The binder covers a loop and the neighbouring helix on its target, cobalt-precorrin-5B (C(1))-methyltransferase from Methanoregulaceae. Glycines leave the loop's backbone accessible, while the helix mixes nonpolar and charged side chains.

Target: MEITGIPGASIHVSVPGGREVAKETLNPRIGIHGGISILGTTGLVEPWDDHLCESVRERASVPGRVVLTTGRTGLRWSRLLFPDWEVILIGGKIREVLQDRTGETVLCGLPALILRFLYPGILSGTGYDTVEELLQDPVFPGKMEHAFDLARKNYPNLRVVLLDRQGRVLGDSG

Starting antibody Fv: VH: QVQLQESGPGLVAPSQSLSITCTVSGFSHTSYVDNWVRQPPGKGLEWLGMISYSGSTDYNSALKSRLSISKDNSKSQVFLKMNSLHTDDTARYYCARLLPSKKSYWGQGTTLTVSS VL: DIVLTQSPASLSASVGETVTITCRASGNIYVFLAWYQQKQGKSPQLLVYYASNLKDGVPSRFSGSGSGTQYSLKINSLQPEDFGSYYCQHYLDGPWTFGGGTKLEIK

The predicted pose of the binder on its target:
Amino acid sequence: MEITGIPGASIHVSVPGGREVAKETLNPRIGIHGGISILGTTGLVEPWDDHLCESVRERASVPGRVVLTTGRTGLRWSRLLFPDWEVILIGGKIREVLQDRTGETVLCGLPALILRFLYPGILSGTGYDTVEELLQDPVFPGKMEHAFDLARKNYPNLRVVLLDRQGRVLGDSG
Amino acid sequence: QVQLQESGPGLVAPSQSLSITCTVSGFSHTSYVDNWVRQPPGKGLEWLGMISYSGSTDYNSALKSRLSISKDNSKSQVFLKMNSLHTDDTARYYCARLLPSKKSYWGQGTTLTVSS
Amino acid sequence: DIVLTQSPASLSASVGETVTITCRASGNIYVFLAWYQQKQGKSPQLLVYYASNLKDGVPSRFSGSGSGTQYSLKINSLQPEDFGSYYCQHYLDGPWTFGGGTKLEIK
């Protein structure tokens, strides 16, 4: 479920035969990223491609502060955690968007894409194949702190907030 | 019962290549990392490199140009190859399997002597 | 690469004494430090992982501590079976490295 900042609206769109329907979000400054859900979609769907990536980069280049998030779960919780901030769904395009950022930036969401971006070698030597497996290991806080130090070194305007699926904060670099 | 057994040539001439095989038995998980470690006579431990179940490798930076680690999961075997041997490569060579649960299993090691 | 400086290189102590071995890392290893014991003629054995967690079966007289770049292994009330060599090892990222070792001898 995407959180749009306009309470009480949910629109379902069903397209027989694979026809897609694009629908404007209830917050017109925020595009919808992801698939269609019978129960969870606000009704705006755009195919993911290079054109959509350029549009996301343009929206994220605004002056001032933003929250960037990687998926629908992160979008929902980021809007609740940062109610006065513009929250932009960027998917996996973290590097592309961050290279254009000049203002205060929060990268907030589920750990896997964010940590793999910040710390590409995070799984090296662990015996795990996924960040999700690593999260269950007591060693995870050390890996997270290292990722935060890399973030501070490489992106001085960036704050990182990692969430579980219930919106609880697993870690905050700021 | 998990067992690791190293098997190698024992004695090799300088400039030739080393090949050592680690055979692992009694193990059924795929979440682990296998390591090669050597110990020259009377000296400390030196990490050589590692390989995961999926085949991802990393190597000792000073030795990387001479090392290759590979494996055959169907035979439960891990291989160490080292080229261009020097007499100071004389050491006991160990394989070790490390799990995320921090269980570690070591072979008893095999001695390599590099001499004319 | 992270260099681990282990001290002392050798140590003599009596049964019943408490000893401490130190390991200093050249950069932050975020508590990704292990301690190994190696008895003469045997393979190394893991004692401590994640700086302070004792491996199952290791006597409680062993304890590890530290953070950042400074780590230590403490052995309370030394027993005859504790003599041998001790190595720290970091395992944050590859390449991994060992400390130079500490030979613990019983007086």

Binder residues carry H: (heavy chain) or L: (light chain), and target residues have no prefix. Numbering is sequential along each chain. Every structure and binding outcome here is a model's prediction, not a measurement.

At the start, H:V33, H:M50 and L:W96 surround G125 in the loop, H:P100 rests against Y128, and L:D93 hydrogen-bonds to Y119. L:Y30, L:F32, L:Y50 and L:L92 line the helix from V139 to D149.

## Design 1

The predicted outcome for H:K102->L with L:G94->A, compared with the start, is a gain. Neither residue at H:102 makes steady contact, and the alanine, like the glycine, only grazes S124. Hydrogen bonds appear elsewhere, from H:D58 to S124 and L:D93 to H146, so the benefit may be indirect, perhaps through a stiffer binder loop. Both edits enter the running best.

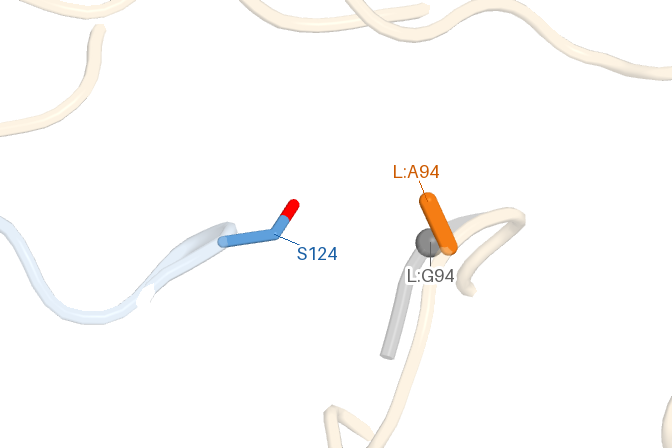
L:G94->A beside S124, with the old side chain gray, the new one orange and the target blue. Only one of the repeated predictions is pictured each time, with dashes for its possible hydrogen bonds; the text goes by what most predictions agree on, which may be fewer bonds.

## Design 2

The computed binding call for H:Y32->T, H:D58->S and L:Y50->N is a large loss. Previously H:Y32 brushed G127, H:D58 bonded to S124, and L:Y50 bonded to the backbone of V139 and G142. Shorter replacements may fall out of reach, but the model cannot place this binder reliably.

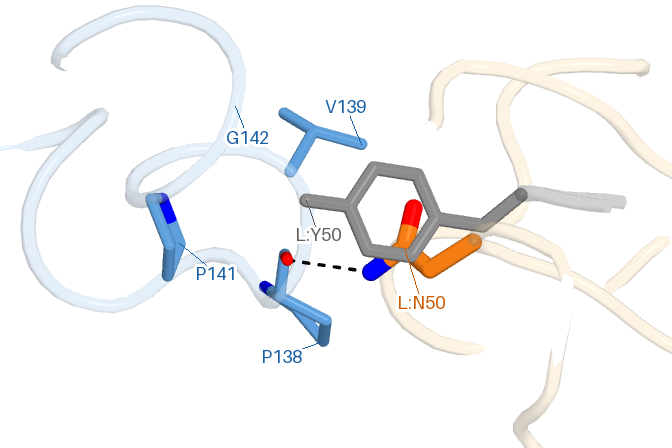
L:Y50->N with P138, V139, P141 and G142.

## Design 3

Under H:Y53->K and H:L102->K, interaction with the target is expected to be about the same. H:53 stays out of contact, while the restored lysine at H:102 skims V139. L:Y50 loses both backbone hydrogen bonds, suggesting they are dispensable. Neither edit is kept.

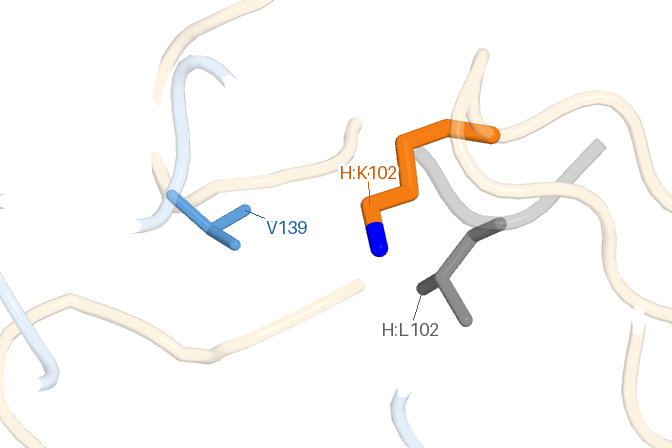
H:L102->K beside V139.

## Design 4

The variant with H:Y32->M, H:V33->T and L:D93->G shows much poorer predicted binding. Its placement is uncertain, but glycine cannot reproduce the aspartate's bonds to Y119 and H146, and threonine brings a hydroxyl where valine lay against G125. Either could contribute, as could the methionine.

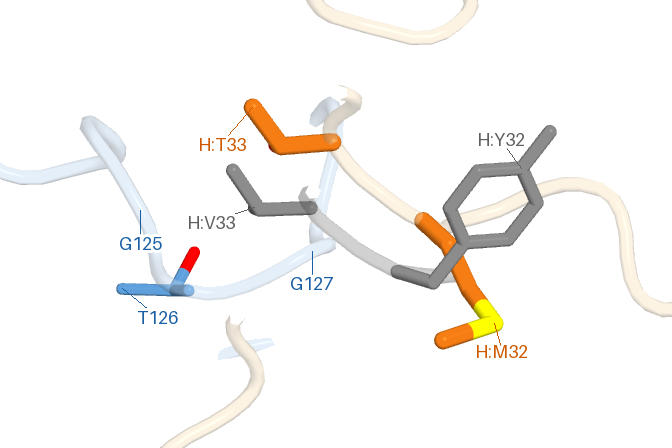
H:V33->T and H:Y32->M with G125, T126 and G127.

## Design 5

Per the model, L:F32->Y, L:N53->S and L:D93->K together probably lower affinity sharply. L:F32 sat against V139, G142 and K143, whereas L:N53 had no steady partner. Without a trustworthy structure, a crowded hydroxyl at L:32 and the charge reversal at L:93 both remain possible causes.

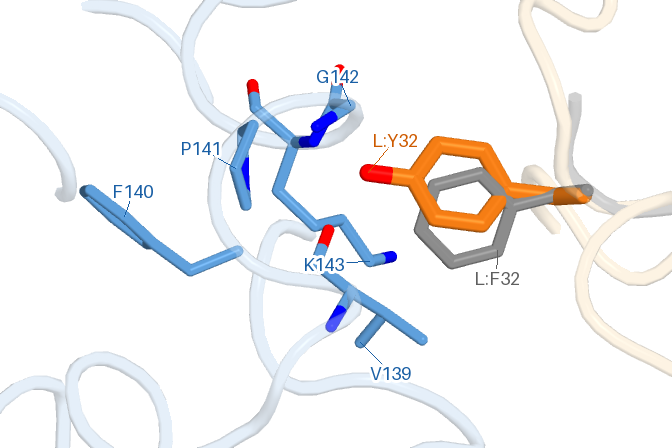
L:F32->Y laid onto the earlier pose, with V139 through K143.

## Design 6

Against the running best, the modelled outcome for H:P100->N with L:L92->Y is a large loss. Proline offered Y128 a rigid nonpolar ring, and leucine leaned on H146 while its backbone bonded to K143. Added flexibility or bulk may disturb these fits, though the new arrangement is unresolved.

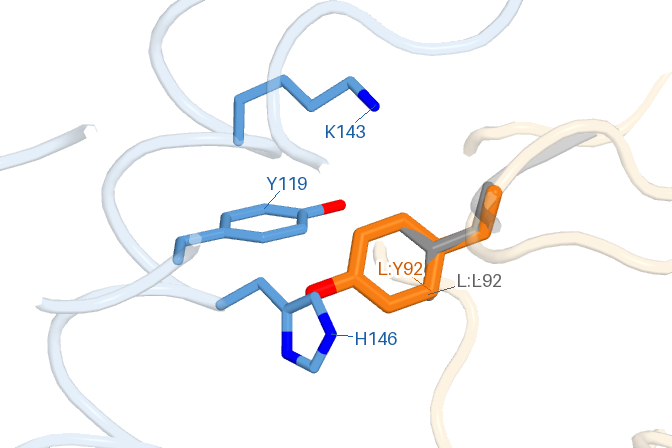
L:L92->Y laid onto the earlier pose, with Y119, K143 and H146.

## Design 7

The predicted call for H:D58->S, L:N28->H and L:D93->H is a heavy loss. L:N28 only grazed D149, but the two aspartates bonded to S124, Y119 and H146. Removing their carboxylates is a plausible cause, with no dependable structure to confirm it.

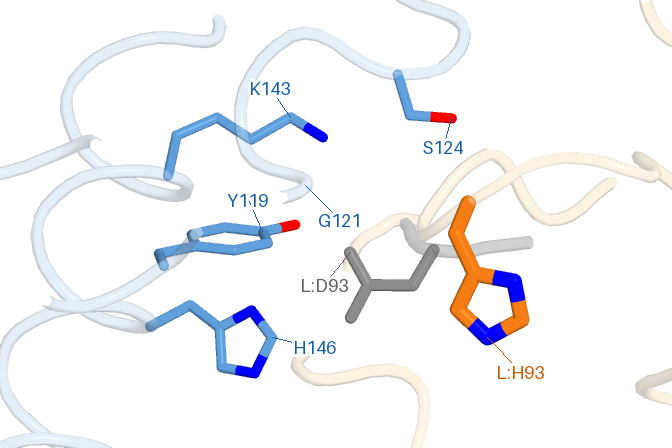
L:D93->H with Y119, S124, K143 and H146.

## Design 8

Under L:Y30->H and L:W96->S, interaction is predicted to be disfavoured. Histidine keeps the tyrosine's contacts with G142, E145 and H146 and its hydrogen bond to D149, but drops the bond to H146. Serine gives up tryptophan's contact with G125. Both smaller side chains seem to cover the target less well, and the bonds from L:Y50 to G142 and L:D93 to H146 also disappear.

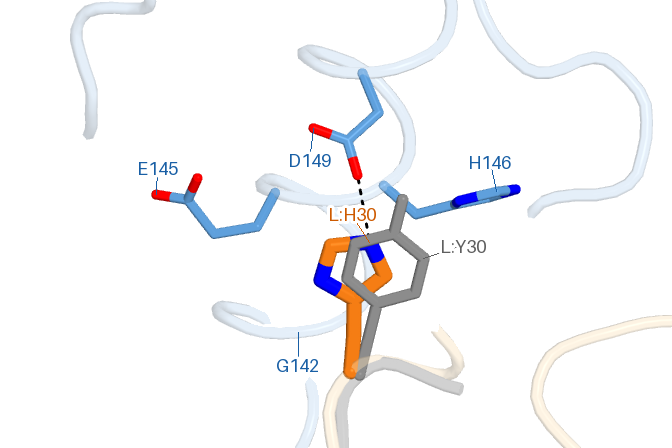
L:Y30->H with G142, E145, H146 and D149.

## Design 9

The variant with H:Y32->D and L:D93->K shows far poorer modelled binding. The binder sits differently, and neither new residue holds a contact. L:93 has lost its bonds to Y119 and H146, consistent with a site that suits a short hydrogen-bond acceptor better than a long cation.

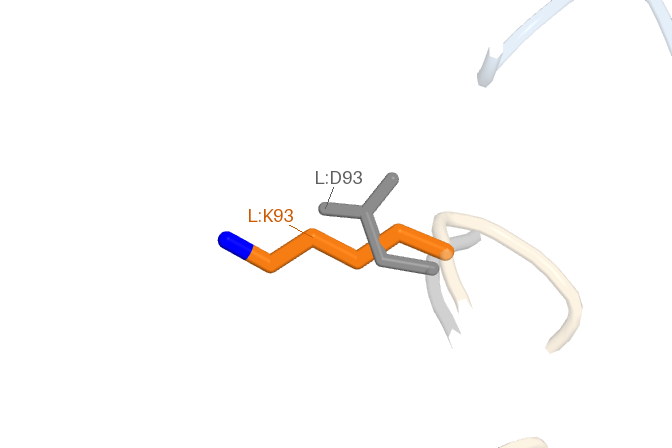
L:D93->K, with the old binder laid onto the new pose and no target residue near enough to draw.

## Design 10

By the model's account, H:P100->G, H:S101->I and L:W96->F probably reduce affinity greatly. Isoleucine reaches V139 where serine brushed D137, and phenylalanine still covers G125. Glycine, however, leaves Y128 and merely skims T126, while L:Y50 loses its bond to G142. The new nonpolar contact apparently cannot compensate.

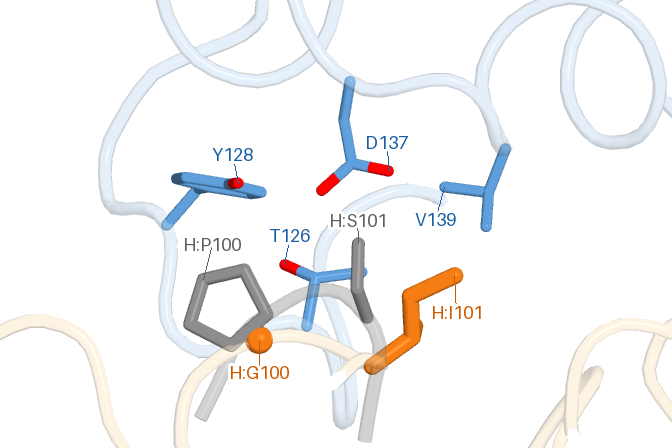
H:P100->G and H:S101->I with T126, Y128, D137 and V139.

## Design 11

The computed outcome for H:S101->I with L:L92->F is a large loss relative to the running best. The edits remove a hydroxyl near D137 and put a ring where leucine met H146. No reliable placement emerges, so crowding at L:92, also suspected in design 6, remains an inference.

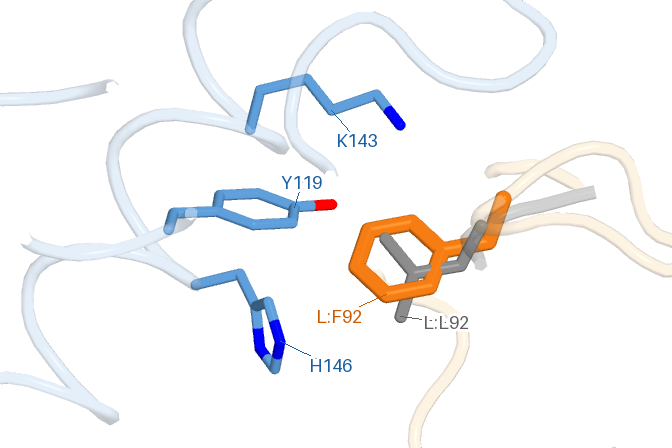
L:L92->F with Y119, K143 and H146.

## Design 12

The modelled call for H:P100->G, L:Y30->G and L:L92->Y is a steep loss. The glycines strip away side chains that covered Y128 and the helix from G142 to D149, and L:92 again turns aromatic. Both chains may lose their hold, although the resulting geometry is uncertain.

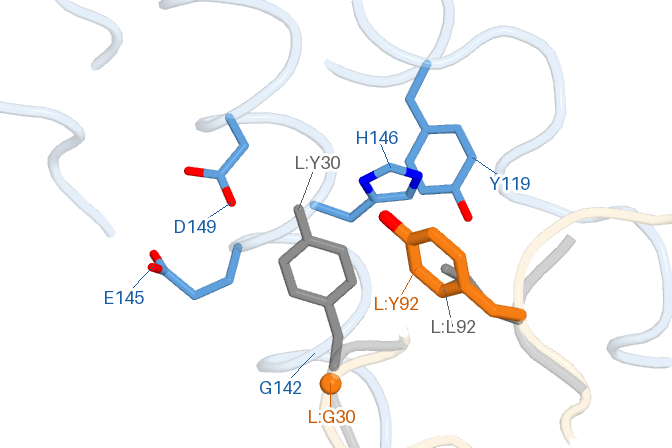
L:Y30->G and L:L92->Y laid onto the earlier pose, with Y119, G142, E145, H146 and D149.

## Design 13

Under H:Y53->K and L:Y50->M, interaction is expected to be favoured. Methionine gives up the tyrosine's backbone hydrogen bonds but lies against P138 as well as V139, a nonpolar patch suited to its flexible chain. H:K53 makes no steady contact, which points toward the methionine without isolating it. Both edits join the running best.

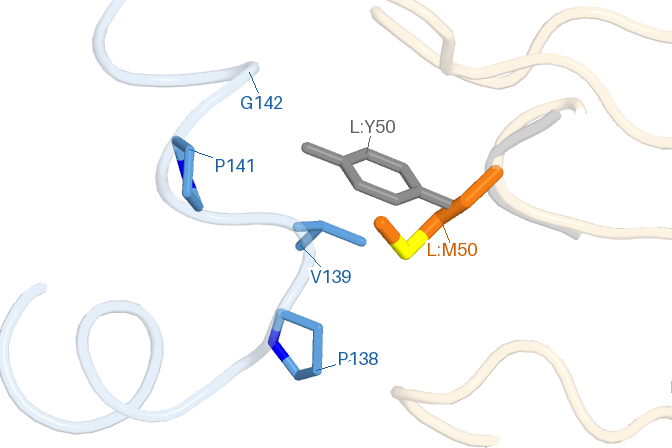
L:Y50->M with P138, V139, P141 and G142.

## Design 14

The variant with H:Y32->F and H:V33->Y shows much weaker predicted binding. H:32 loses its light touch on G127, and H:33 shifts from G125 to T126 and G127. H:P100 leaves Y128 and L:D93 loses its bond to H146, though it gains a salt bridge to K143 and H:S54 bonds to D129. The ring may be too large for valine's place.

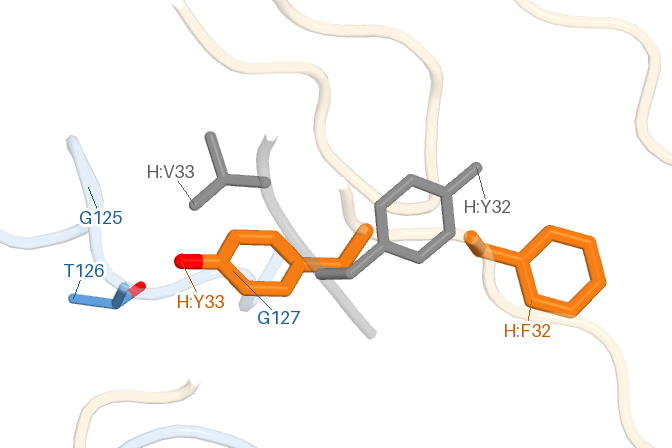
H:V33->Y and H:Y32->F with G125, T126 and G127.

## Design 15

Per the model, L:F32->H with L:D93->Y probably cuts affinity severely. Histidine brings polarity where phenylalanine met V139, and tyrosine replaces the carboxylate that linked Y119 and H146. The binder's position is too uncertain to tell these effects apart.

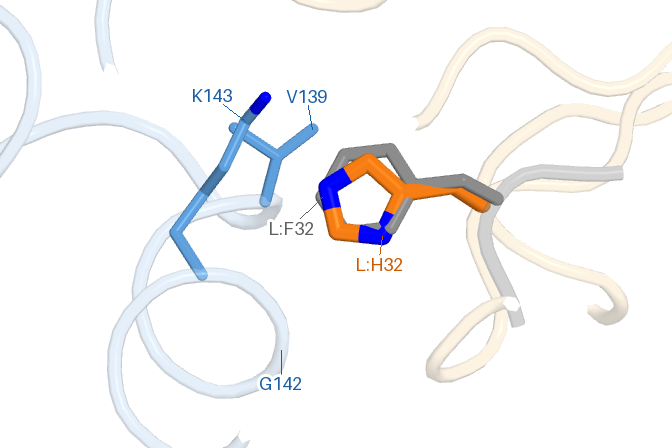
L:F32->H with V139, G142 and K143.

## Design 16

Compared with the running best, the predicted outcome for L:Y30->F with L:L92->Y is a large loss. Phenylalanine lacks the hydroxyl for bonding to D149, but no reliable structure shows whether that matters. Every design with an aromatic at L:92 has fared badly, so bulk beside H146 could be enough.

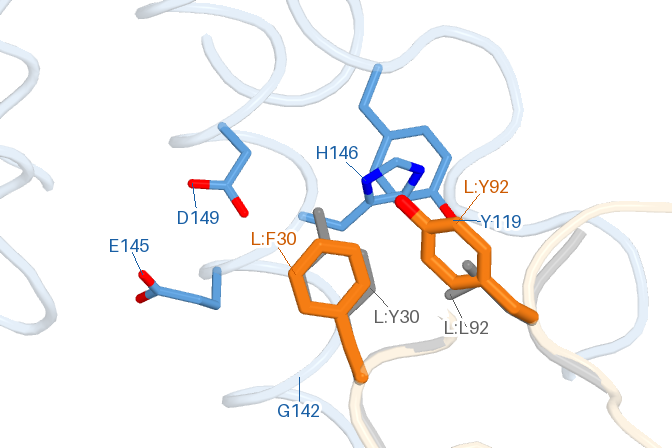
L:Y30->F and L:L92->Y laid onto the earlier pose, with Y119, G142, E145, H146 and D149.

## Design 17

The computed call for L:V31->K, L:F32->V and L:M50->Y is a gain. L:31 has no steady contact before or after. Valine at L:32 keeps V139 but releases G142 and K143, while the restored tyrosine retains P138 and V139 and bonds to the backbone of G142. H:S101 now hydrogen-bonds to D137, and L:Y49 meets P138. A smaller L:32 may let its neighbours settle closer, though no edit is tested alone. All three are kept.

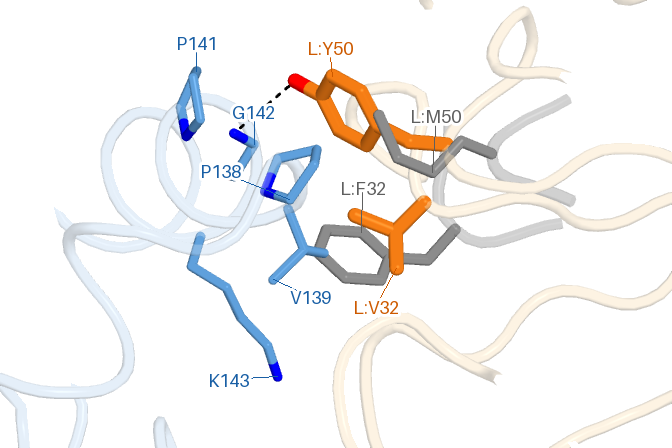
L:M50->Y and L:F32->V with P138, V139, P141, G142 and K143.

## What the target wants

Design 17 is the overall best, with far better predicted binding than the start. It carries H:Y53->K, H:K102->L, L:V31->K, L:F32->V and L:G94->A.

Final sequence: VH: QVQLQESGPGLVAPSQSLSITCTVSGFSHTSYVDNWVRQPPGKGLEWLGMISKSGSTDYNSALKSRLSISKDNSKSQVFLKMNSLHTDDTARYYCARLLPSLKSYWGQGTTLTVSS VL: DIVLTQSPASLSASVGETVTITCRASGNIYKVLAWYQQKQGKSPQLLVYYASNLKDGVPSRFSGSGSGTQYSLKINSLQPEDFGSYYCQHYLDAPWTFGGGTKLEIK

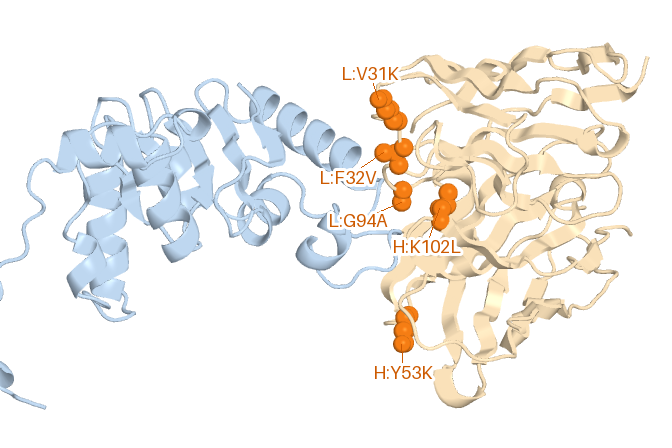
The final complex, with the target pale blue, the binder pale orange and side chains that differ from the start as orange spheres.

Along the target's loops, the predictions favour close nonpolar cover: H:V33, H:M50 and L:W96 over G125, and H:P100 against Y128. Short polar side chains surround this, with H:D58 bonding to S124, H:S31 to G127, H:S101 to D137, and L:D93 to both Y119 and the helix's H146.

On the helix, they favour tyrosine at L:30, which offers a broad ring and a bond to D149, leucine at L:92 against H146, and a compact valine at L:32 paired with tyrosine at L:50. Methionine also serves over P138 and V139 when L:32 is phenylalanine.

They disfavour replacing L:D93 or H:P100, putting aromatics at L:92 or H:33, and shrinking L:Y30 or L:W96. Because every design combines edits, these preferences are inferences, best supported at L:93 and L:92, where losses recur with different accompanying edits.